Client: The target is a STAS domain-containing protein from the Rhodococcus erythropolis group: MSLTVIATSAAHGIVRYCVSGVIDATSCGTFAAHLGEITAAAHPFVLDLTGVPFVSVGGLSLIEALAHTTVRLDICWALAAQYSLHRFLTLLNIDAHIPSFTTDEAALAHLTNALGRFRPPG

The starting design is a 65-residue minibinder: SRRRRREELLRLLRYAPRAIEDYREEYRRLRGEPGEFVRSLMDMMRRVERAYRRLEAALEEIDAE

Structure prediction before any mutation:
């Protein structure tokens, strides 16, 4: 029932947000608040949902809205989710705007490589 | 394999009843609030229902093989 988010720092200023619990009607408002904080912090980030076994229709709407907001604000990010959720996000065409992976490690590696491409000289 | 494809489809479909019931509660909590999120929620529900119908059709196709 309770939804928790733990933030940890990684290389290149990336923050990993590890979400645990279910995203349902009772926790959807809490999830929305965390996403607002994540975008306000404006770090490149991994959103790690691999510890989230169920995401509601409202949660999916929030993930899609996050994708639009991050594009608008030029915030680089990647998503990690359990296999079934990952496949469902693909069916909904949500991952068309998001690099999405089944492991946190793959999401972080992708984001690290993407940020390395823009490293300035010196 | 046919067995792996079938298991994947069933795994995805397993959440349909829970998603529908939770949507009703999500919509109820937002009743009376006009705005983009309510419209996005309703739009997402239509997309989710279409996805479930596509998964069901795919499962029927496998079972007909």
């Amino acid at each position: 029932m309770s939804l928790t988010v733990i933030a940890t720092s990684a290389a290149h200023g990336i923050v990993r947000y590890c979400v645990s619990g279910v995203i349902d009607a009772t926790s959807c408002g809490t999830f929305a608040a965390h996403l607002g904080e994540i975008t306000a912090a404006a770090h490149p980030f991994v959103l790690d949902l691999t510890g989230v076994p169920f995401v509601s229709v409202g949660g999916l709407s929030l993930i899609e809205a996050l994708a639009h907001t991050t594009v608008r604000l030029d915030i680089c990010w990647a998503l990690a989710a359990q296999y079934s959720l990952h496949r469902f996000l693909t069916l909904l065409n949500i991952d068309a705007h998001i690099p999405s992976f089944t492991t946190d490690e793959a999401a972080l590696a992708h984001l690290t490589n993407a940020l390395g491409r823009f490293r300035p000289p010196g | 394999s046919r067995r792996r494809r079938r298991e994947e489809l069933l795994r995805l479909l397993r959440y349909a009843p829970r998603a529908i019931e939770d949507y009703r509660e999500e919509y109820r909590r937002l009743r009376g609030e006009p705005g983009e999120f309510v419209r996005s929620l309703m739009d997402m529900m239509r997309r989710v229902e279409r996805a479930y119908r596509r998964l069901e059709a795919a499962l029927e196709e496998i079972d007909a093989e």

How does it sit?

Consultant: Two binder helices lie against the target. The first runs from target Tyr83 and Arg87, past Phe54, to Ala25 and Ser56. The second covers hydrophobic target residues, including Val57, Phe88 and Leu92, and forms a salt bridge with Glu64. All structures and outcomes here are computed, not measured, with each replacement judged by how a prediction model rates the interface.

Client: What happens with Leu12 to Trp and Ala19 to Val?

Consultant: In the first helix, Leu12 rests against target Ser84 and Arg87, and Ala19 against Phe54. This mutant is a poorer predicted binder. Trp12 trades leucine's contacts for target Phe88, while Val19 stays on Phe54. The added bulk may fit badly at either position.

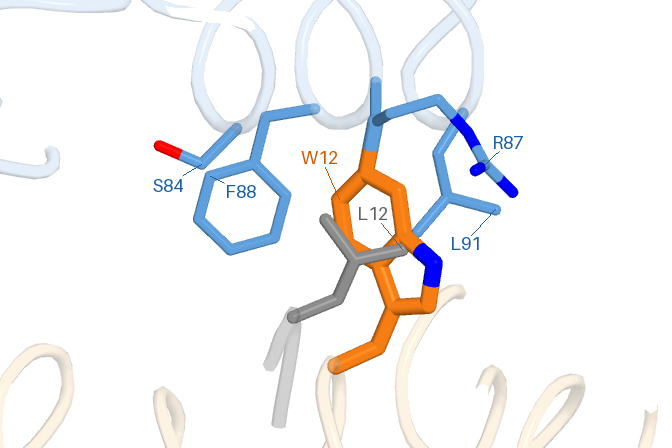
Leu12 to Trp near target Ser84, Arg87 and Phe88, with the old side chain gray, the new one orange and target residues blue. These views use one predicted model apiece and draw its polar contacts as dashes; the description keeps to bonds found in a majority of the models.

Client: What about Asp22 to Glu with Leu30 to Trp?

Consultant: Asp22 touches target Asp24, Ala25 and Phe54 and hydrogen-bonds to the Ala25 backbone; Leu30 has no steady contact. Predicted binding is improved, making this the best design so far. Glu22 keeps the hydrogen bond, and Trp30 grazes target Gly29. The longer acid may sit more comfortably, but it remains near Asp24's negative charge, and neither replacement can be credited alone.

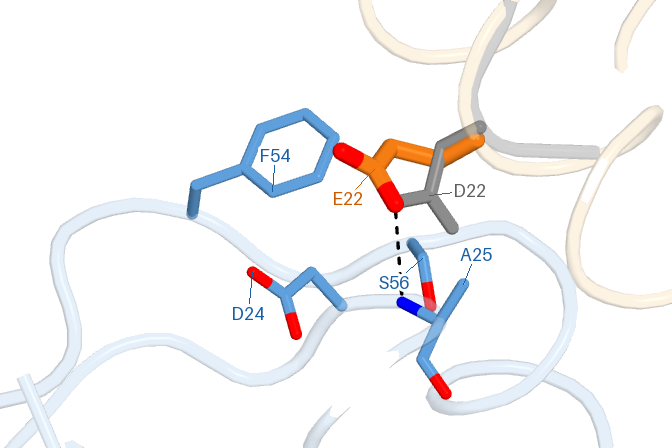
Asp22 to Glu beside target Asp24, Ala25, Phe54 and Ser56.

Client: And Phe37 to Trp, Ser40 to Asp and Tyr52 to Ala, on that new base?

Consultant: Along the second helix, Phe37 meets target Gly58 and Leu62, Ser40 has a backbone hydrogen bond to Ser61, and Tyr52 lies against Phe88. The mutant is far inferior by the score. Trp37 retains only Leu62, Asp40 just brushes Ser61, and Ala52 loses contact. The helix probably loses support at both ends.

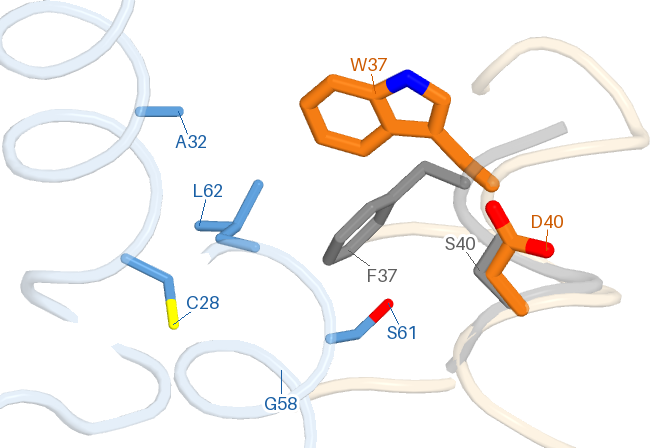
Phe37 to Trp and Ser40 to Asp near target Gly58, Ser61 and Leu62.

Client: How do Arg18 to Met, Arg29 to Tyr and Leu55 to His fare?

Consultant: Arg18 leans on target Phe54, Arg29 on Ala25 and Thr26, and Leu55 on Leu91. The combination is predicted to be very harmful. The model cannot place the binder reliably, so the cause is unclear, though arginine can favor an aromatic ring through its positive charge, which methionine lacks.

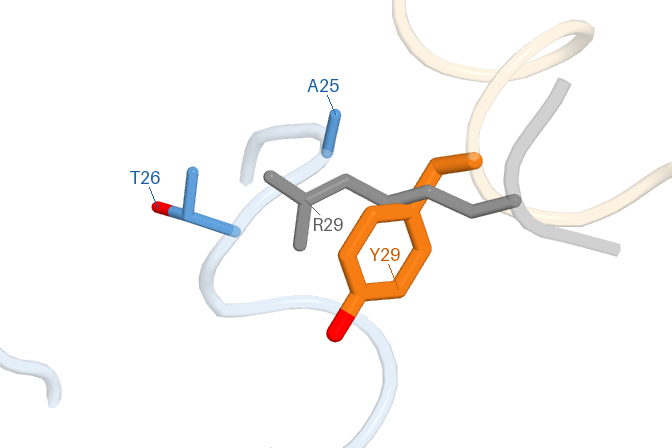
Arg29 to Tyr near target Ala25 and Thr26.

Client: Suppose we take Arg18 to Glu and Arg47 to Met?

Consultant: Arg18 again starts on target Phe54. Arg47, in the second helix, forms the salt bridge with target Glu64 and a hydrogen bond to the Leu92 backbone. Expect a much weaker binder, with no dependable pose. Methionine can supply neither interaction, and glutamate reverses the charge at 18; either could be responsible.

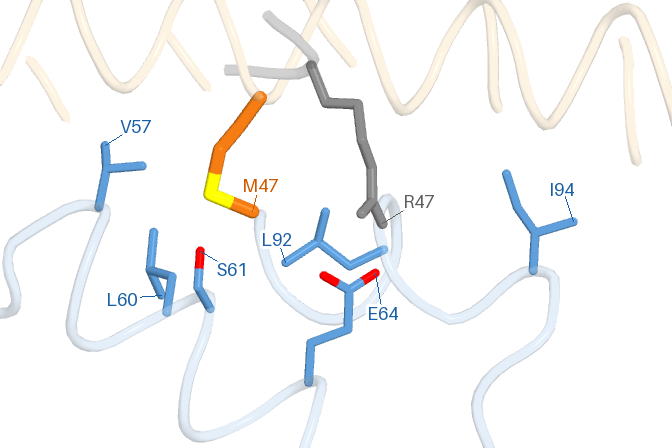
Arg47 to Met near target Glu64, Leu92 and Ile94.

Client: What comes of Glu25 to Phe and Arg29 to Pro?

Consultant: Both binder residues touch target Ala25, and Arg29 also reaches Thr26. Predicted binding is greatly reduced. Neither newcomer holds a contact, and binder Ser40 and Tyr52 lose theirs too. Proline may distort the first helix and shift the whole binder.

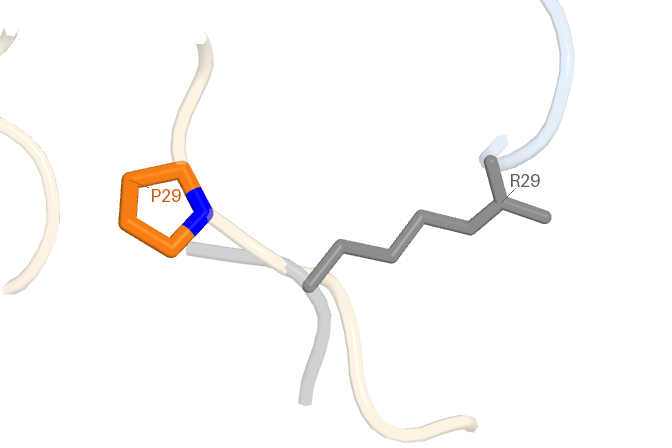
Arg29 to Pro, with the old binder laid onto the new pose and no target residue close enough to draw.

Client: Where do Glu8 to Tyr, Leu12 to Phe and Met45 to Phe lead?

Consultant: Glu8 hydrogen-bonds to target Tyr83 and pairs with Arg87. Leu12 sits against target Ser84, Arg87 and Phe88, and Met45 against Val57. This is a far poorer predicted binder, without a trustworthy pose. Tyrosine gives up the salt bridge, and the new rings may crowd the interface.

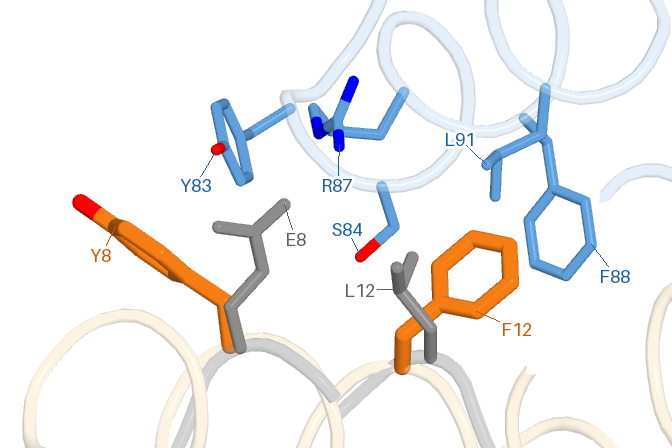
Leu12 to Phe and Glu8 to Tyr, laid onto the earlier design's pose, near target Tyr83, Ser84, Arg87 and Phe88.

Client: How about Glu8 to Asp, Pro34 to Asp and Ala51 to Val?

Consultant: Glu8 engages target Tyr83 and Arg87, Pro34 sits in the binder's loop without steady contact, and Ala51 only skims target Phe88 and Leu92. The mutant is superior by the score and becomes the best design so far. Asp8 preserves the hydrogen bond and salt bridge, while Asp34 stays clear. Val51 nestles against target Phe88, Leu91 and Leu92, and binder Met44 gains Leu92. Fuller hydrophobic packing is a plausible reason, though the three replacements are not separated.

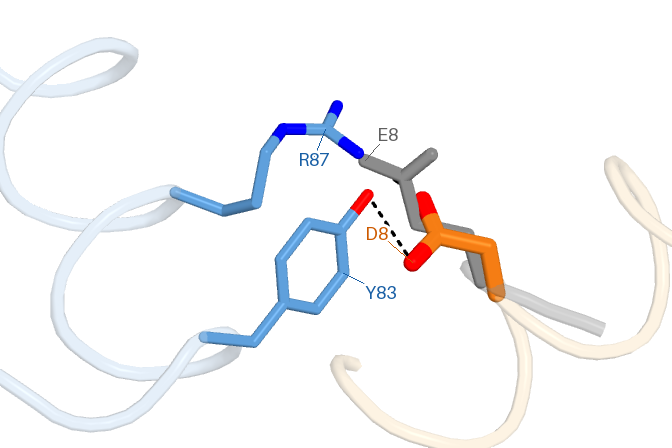
Glu8 to Asp beside target Tyr83 and Arg87.

Client: From there, what of Arg18 to Asp, Tyr23 to Met and Val51 to Met?

Consultant: Arg18 contacts target Phe54, Tyr23 contacts Val57, and Val51 occupies the patch around Phe88. Together they are predicted to be very harmful. Both methionines keep their predecessors' partners, but Asp18 hardly reaches Phe54. Every mutant lacking Arg18 so far does badly, which suggests it matters, though it never changes alone.

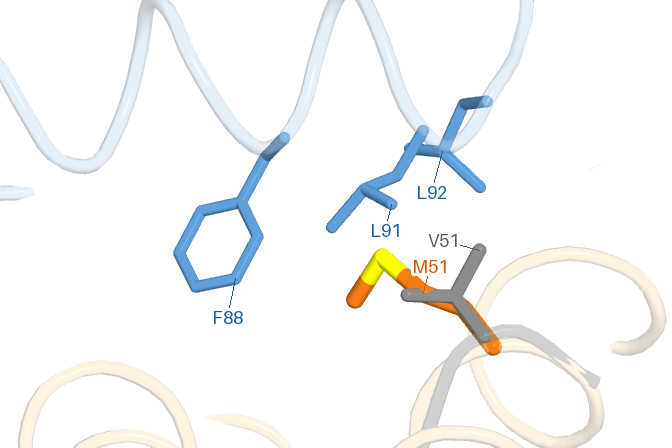
Val51 to Met against target Phe88, Leu91 and Leu92.

Client: And Met44 to Arg with Leu55 to Met?

Consultant: Met44 lies among target Val57, Leu60, Glu64, Leu92 and Ile94, while Leu55 now just grazes Leu91. The mutant is expected to bind far more weakly, and its placement is uncertain. A charge in Met44's largely hydrophobic setting is the likelier cause, even with Glu64 nearby.

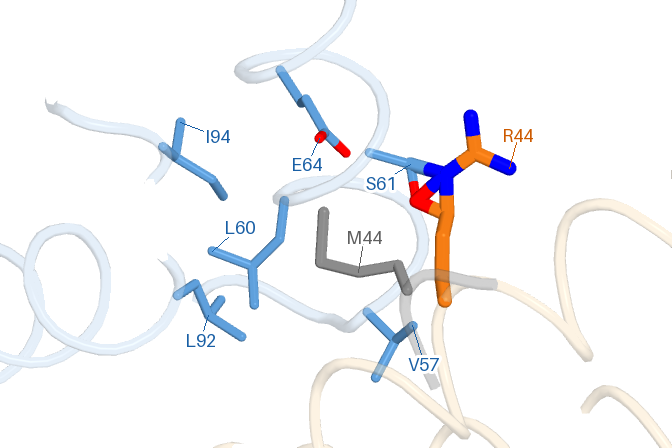
Met44 to Arg among target Val57, Leu60, Glu64, Leu92 and Ile94.

Client: What do Arg11 to Thr, Tyr23 to Lys and Arg54 to Glu do?

Consultant: Arg11 lightly touches target Tyr83 and Ser84, Tyr23 covers Val57, and Arg54 brushes Leu91. By the score, the result is far inferior. Thr11 still skims Ser84, but Lys23 and Glu54 have no steady partners. Leaving hydrophobic Val57 less covered may contribute.

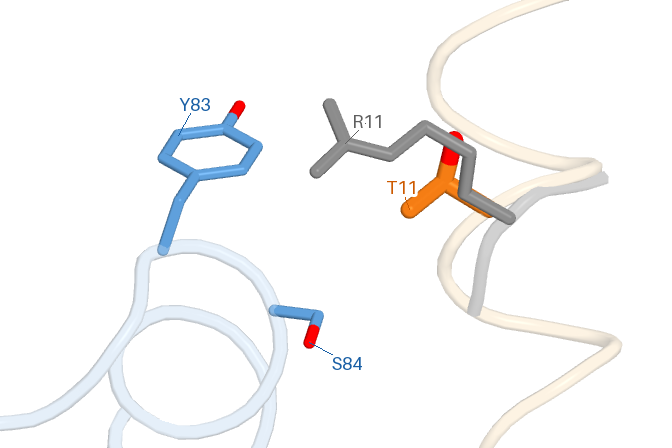
Arg11 to Thr near target Tyr83 and Ser84.

Client: What follows from Glu26 to Asp and Arg29 to Glu?

Consultant: Glu26 touches target Ala25 and hydrogen-bonds to Ser56 and the Gly58 backbone; Arg29 rests on Ala25 and Thr26. Predicted binding drops sharply. Asp26 keeps those bonds and adds one to the target's Val57 backbone, but Glu29 scarcely meets Ala25, and binder Glu22 loses its bond there. The shorter acid may pull the helix out of position, or the extra negative charge may be unwelcome near target Asp24.

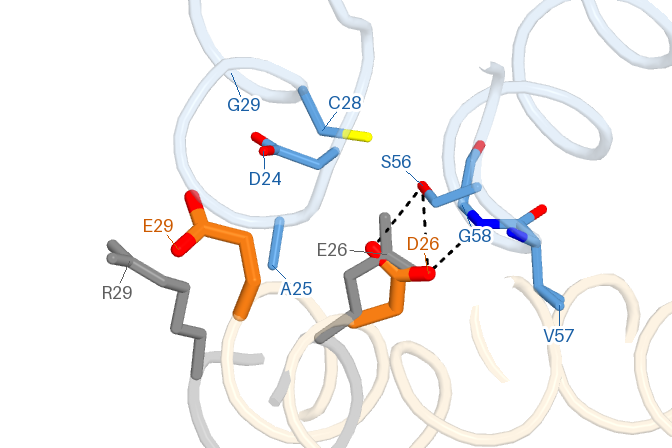
Glu26 to Asp and Arg29 to Glu near target Ala25, Ser56, Val57 and Gly58.

Client: How do Ala19 to Gln, Leu41 to Ile and Ala57 to Glu compare?

Consultant: Ala19 is in slight contact with target Phe54 and Val57, Leu41 presses on Val57, and binder Ala57 has no steady partner. The set is predicted to be harmless but no real help, so it is not kept. Gln19 meets Phe54 and hydrogen-bonds to the target's Val55 backbone, Ile41 loosens against Val57, and Glu57 stays free. Gain and loss may cancel.

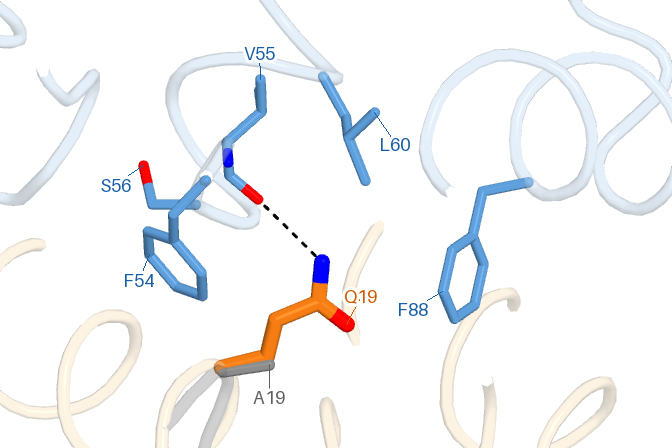
Ala19 to Gln near target Phe54, Val55 and Ser56.

Client: What about Ala19 to Leu with Met45 to Leu?

Consultant: Ala19 skims target Phe54 and Val57, and Met45 lies firmly on Val57. This mutant is a poorer predicted binder. Leu19 reaches target Phe54, Ser56, Val57, Leu60 and Phe88, yet Leu45 nearly loses Val57, and binder Tyr52 leaves Phe88. The new packing may come at the second helix's expense.

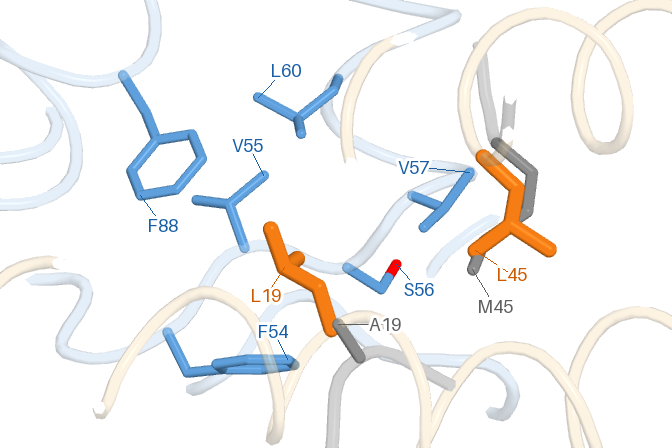
Ala19 to Leu and Met45 to Leu near target Phe54, Val57, Leu60 and Phe88.

Client: And Tyr15 to Phe with Arg47 to Leu?

Consultant: Tyr15 sits against target Phe54, Ser84 and Phe88, while Arg47 binds Glu64 and the Leu92 backbone. A much weaker binder is expected, and no reliable pose emerges. Tyr15 loses only a hydroxyl, so suspicion falls on removing Arg47's polar interactions, as in the earlier methionine mutant.

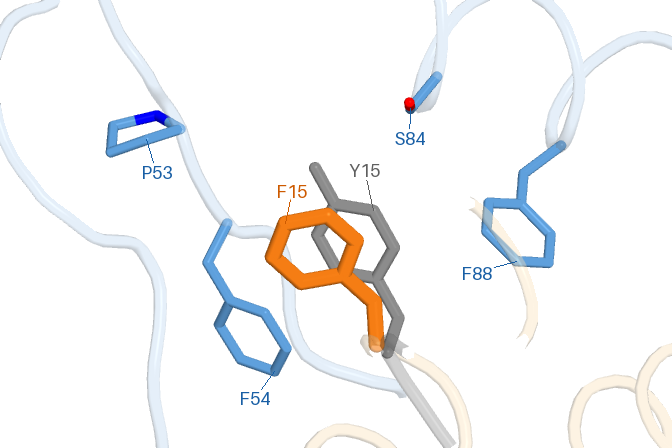
Tyr15 to Phe, laid onto the earlier design's pose, near target Phe54, Ser84 and Phe88.

Client: What happens with Tyr15 to Leu and Arg29 to Thr?

Consultant: Tyr15 starts against target Phe54, Ser84 and Phe88, and Arg29 against Ala25 and Thr26. Predicted binding is essentially unchanged, and the best design so far stands. Leu15 only grazes Phe54 and Ser84, and Thr29 loses contact. Both original side chains therefore seem dispensable, so earlier losses involving them probably reflect the particular substitutes or the accompanying replacements.

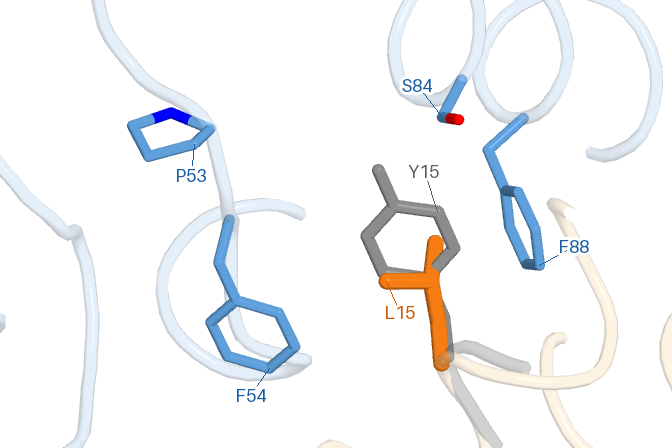
Tyr15 to Leu near target Phe54, Ser84 and Phe88.

Client: Which design is best overall?

Consultant: The one carrying Glu8 to Asp, Asp22 to Glu, Leu30 to Trp, Pro34 to Asp and Ala51 to Val. It is a far better predicted binder than the start, with a confidently modelled interface. Its sequence is: SRRRRREDLLRLLRYAPRAIEEYREEYRRWRGEDGEFVRSLMDMMRRVERVYRRLEAALEEIDAE

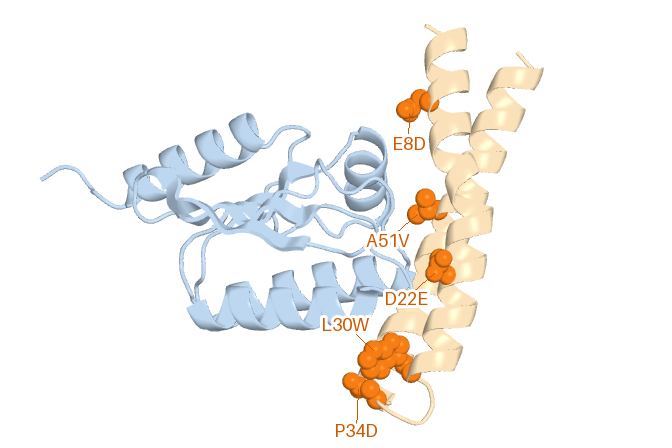
The final complex, with the target pale blue, the binder pale orange and side chains that differ from the start as orange spheres.

Client: So what does this target want from a binder?

Consultant: The predictions favor a hydrophobic center: binder Met44 among target Val57, Leu60, Leu92 and Ile94; Tyr23, Leu41 and Met45 over Val57; and Leu12, Val51 and Tyr52 around Phe88. Around it they favor an acid at binder position 8 for target Tyr83 and Arg87, Arg47 for Glu64, Arg18 on Phe54, and glutamates at 22 and 26 for hydrogen bonds around Ala25 and Ser56.

Since replacements come in groups, the cautions are tentative. The predictions argue against removing Arg18 or Arg47, putting charge at 23 or 44, and placing aromatics at 12, branched hydrophobic residues at 19 or proline in the first helix.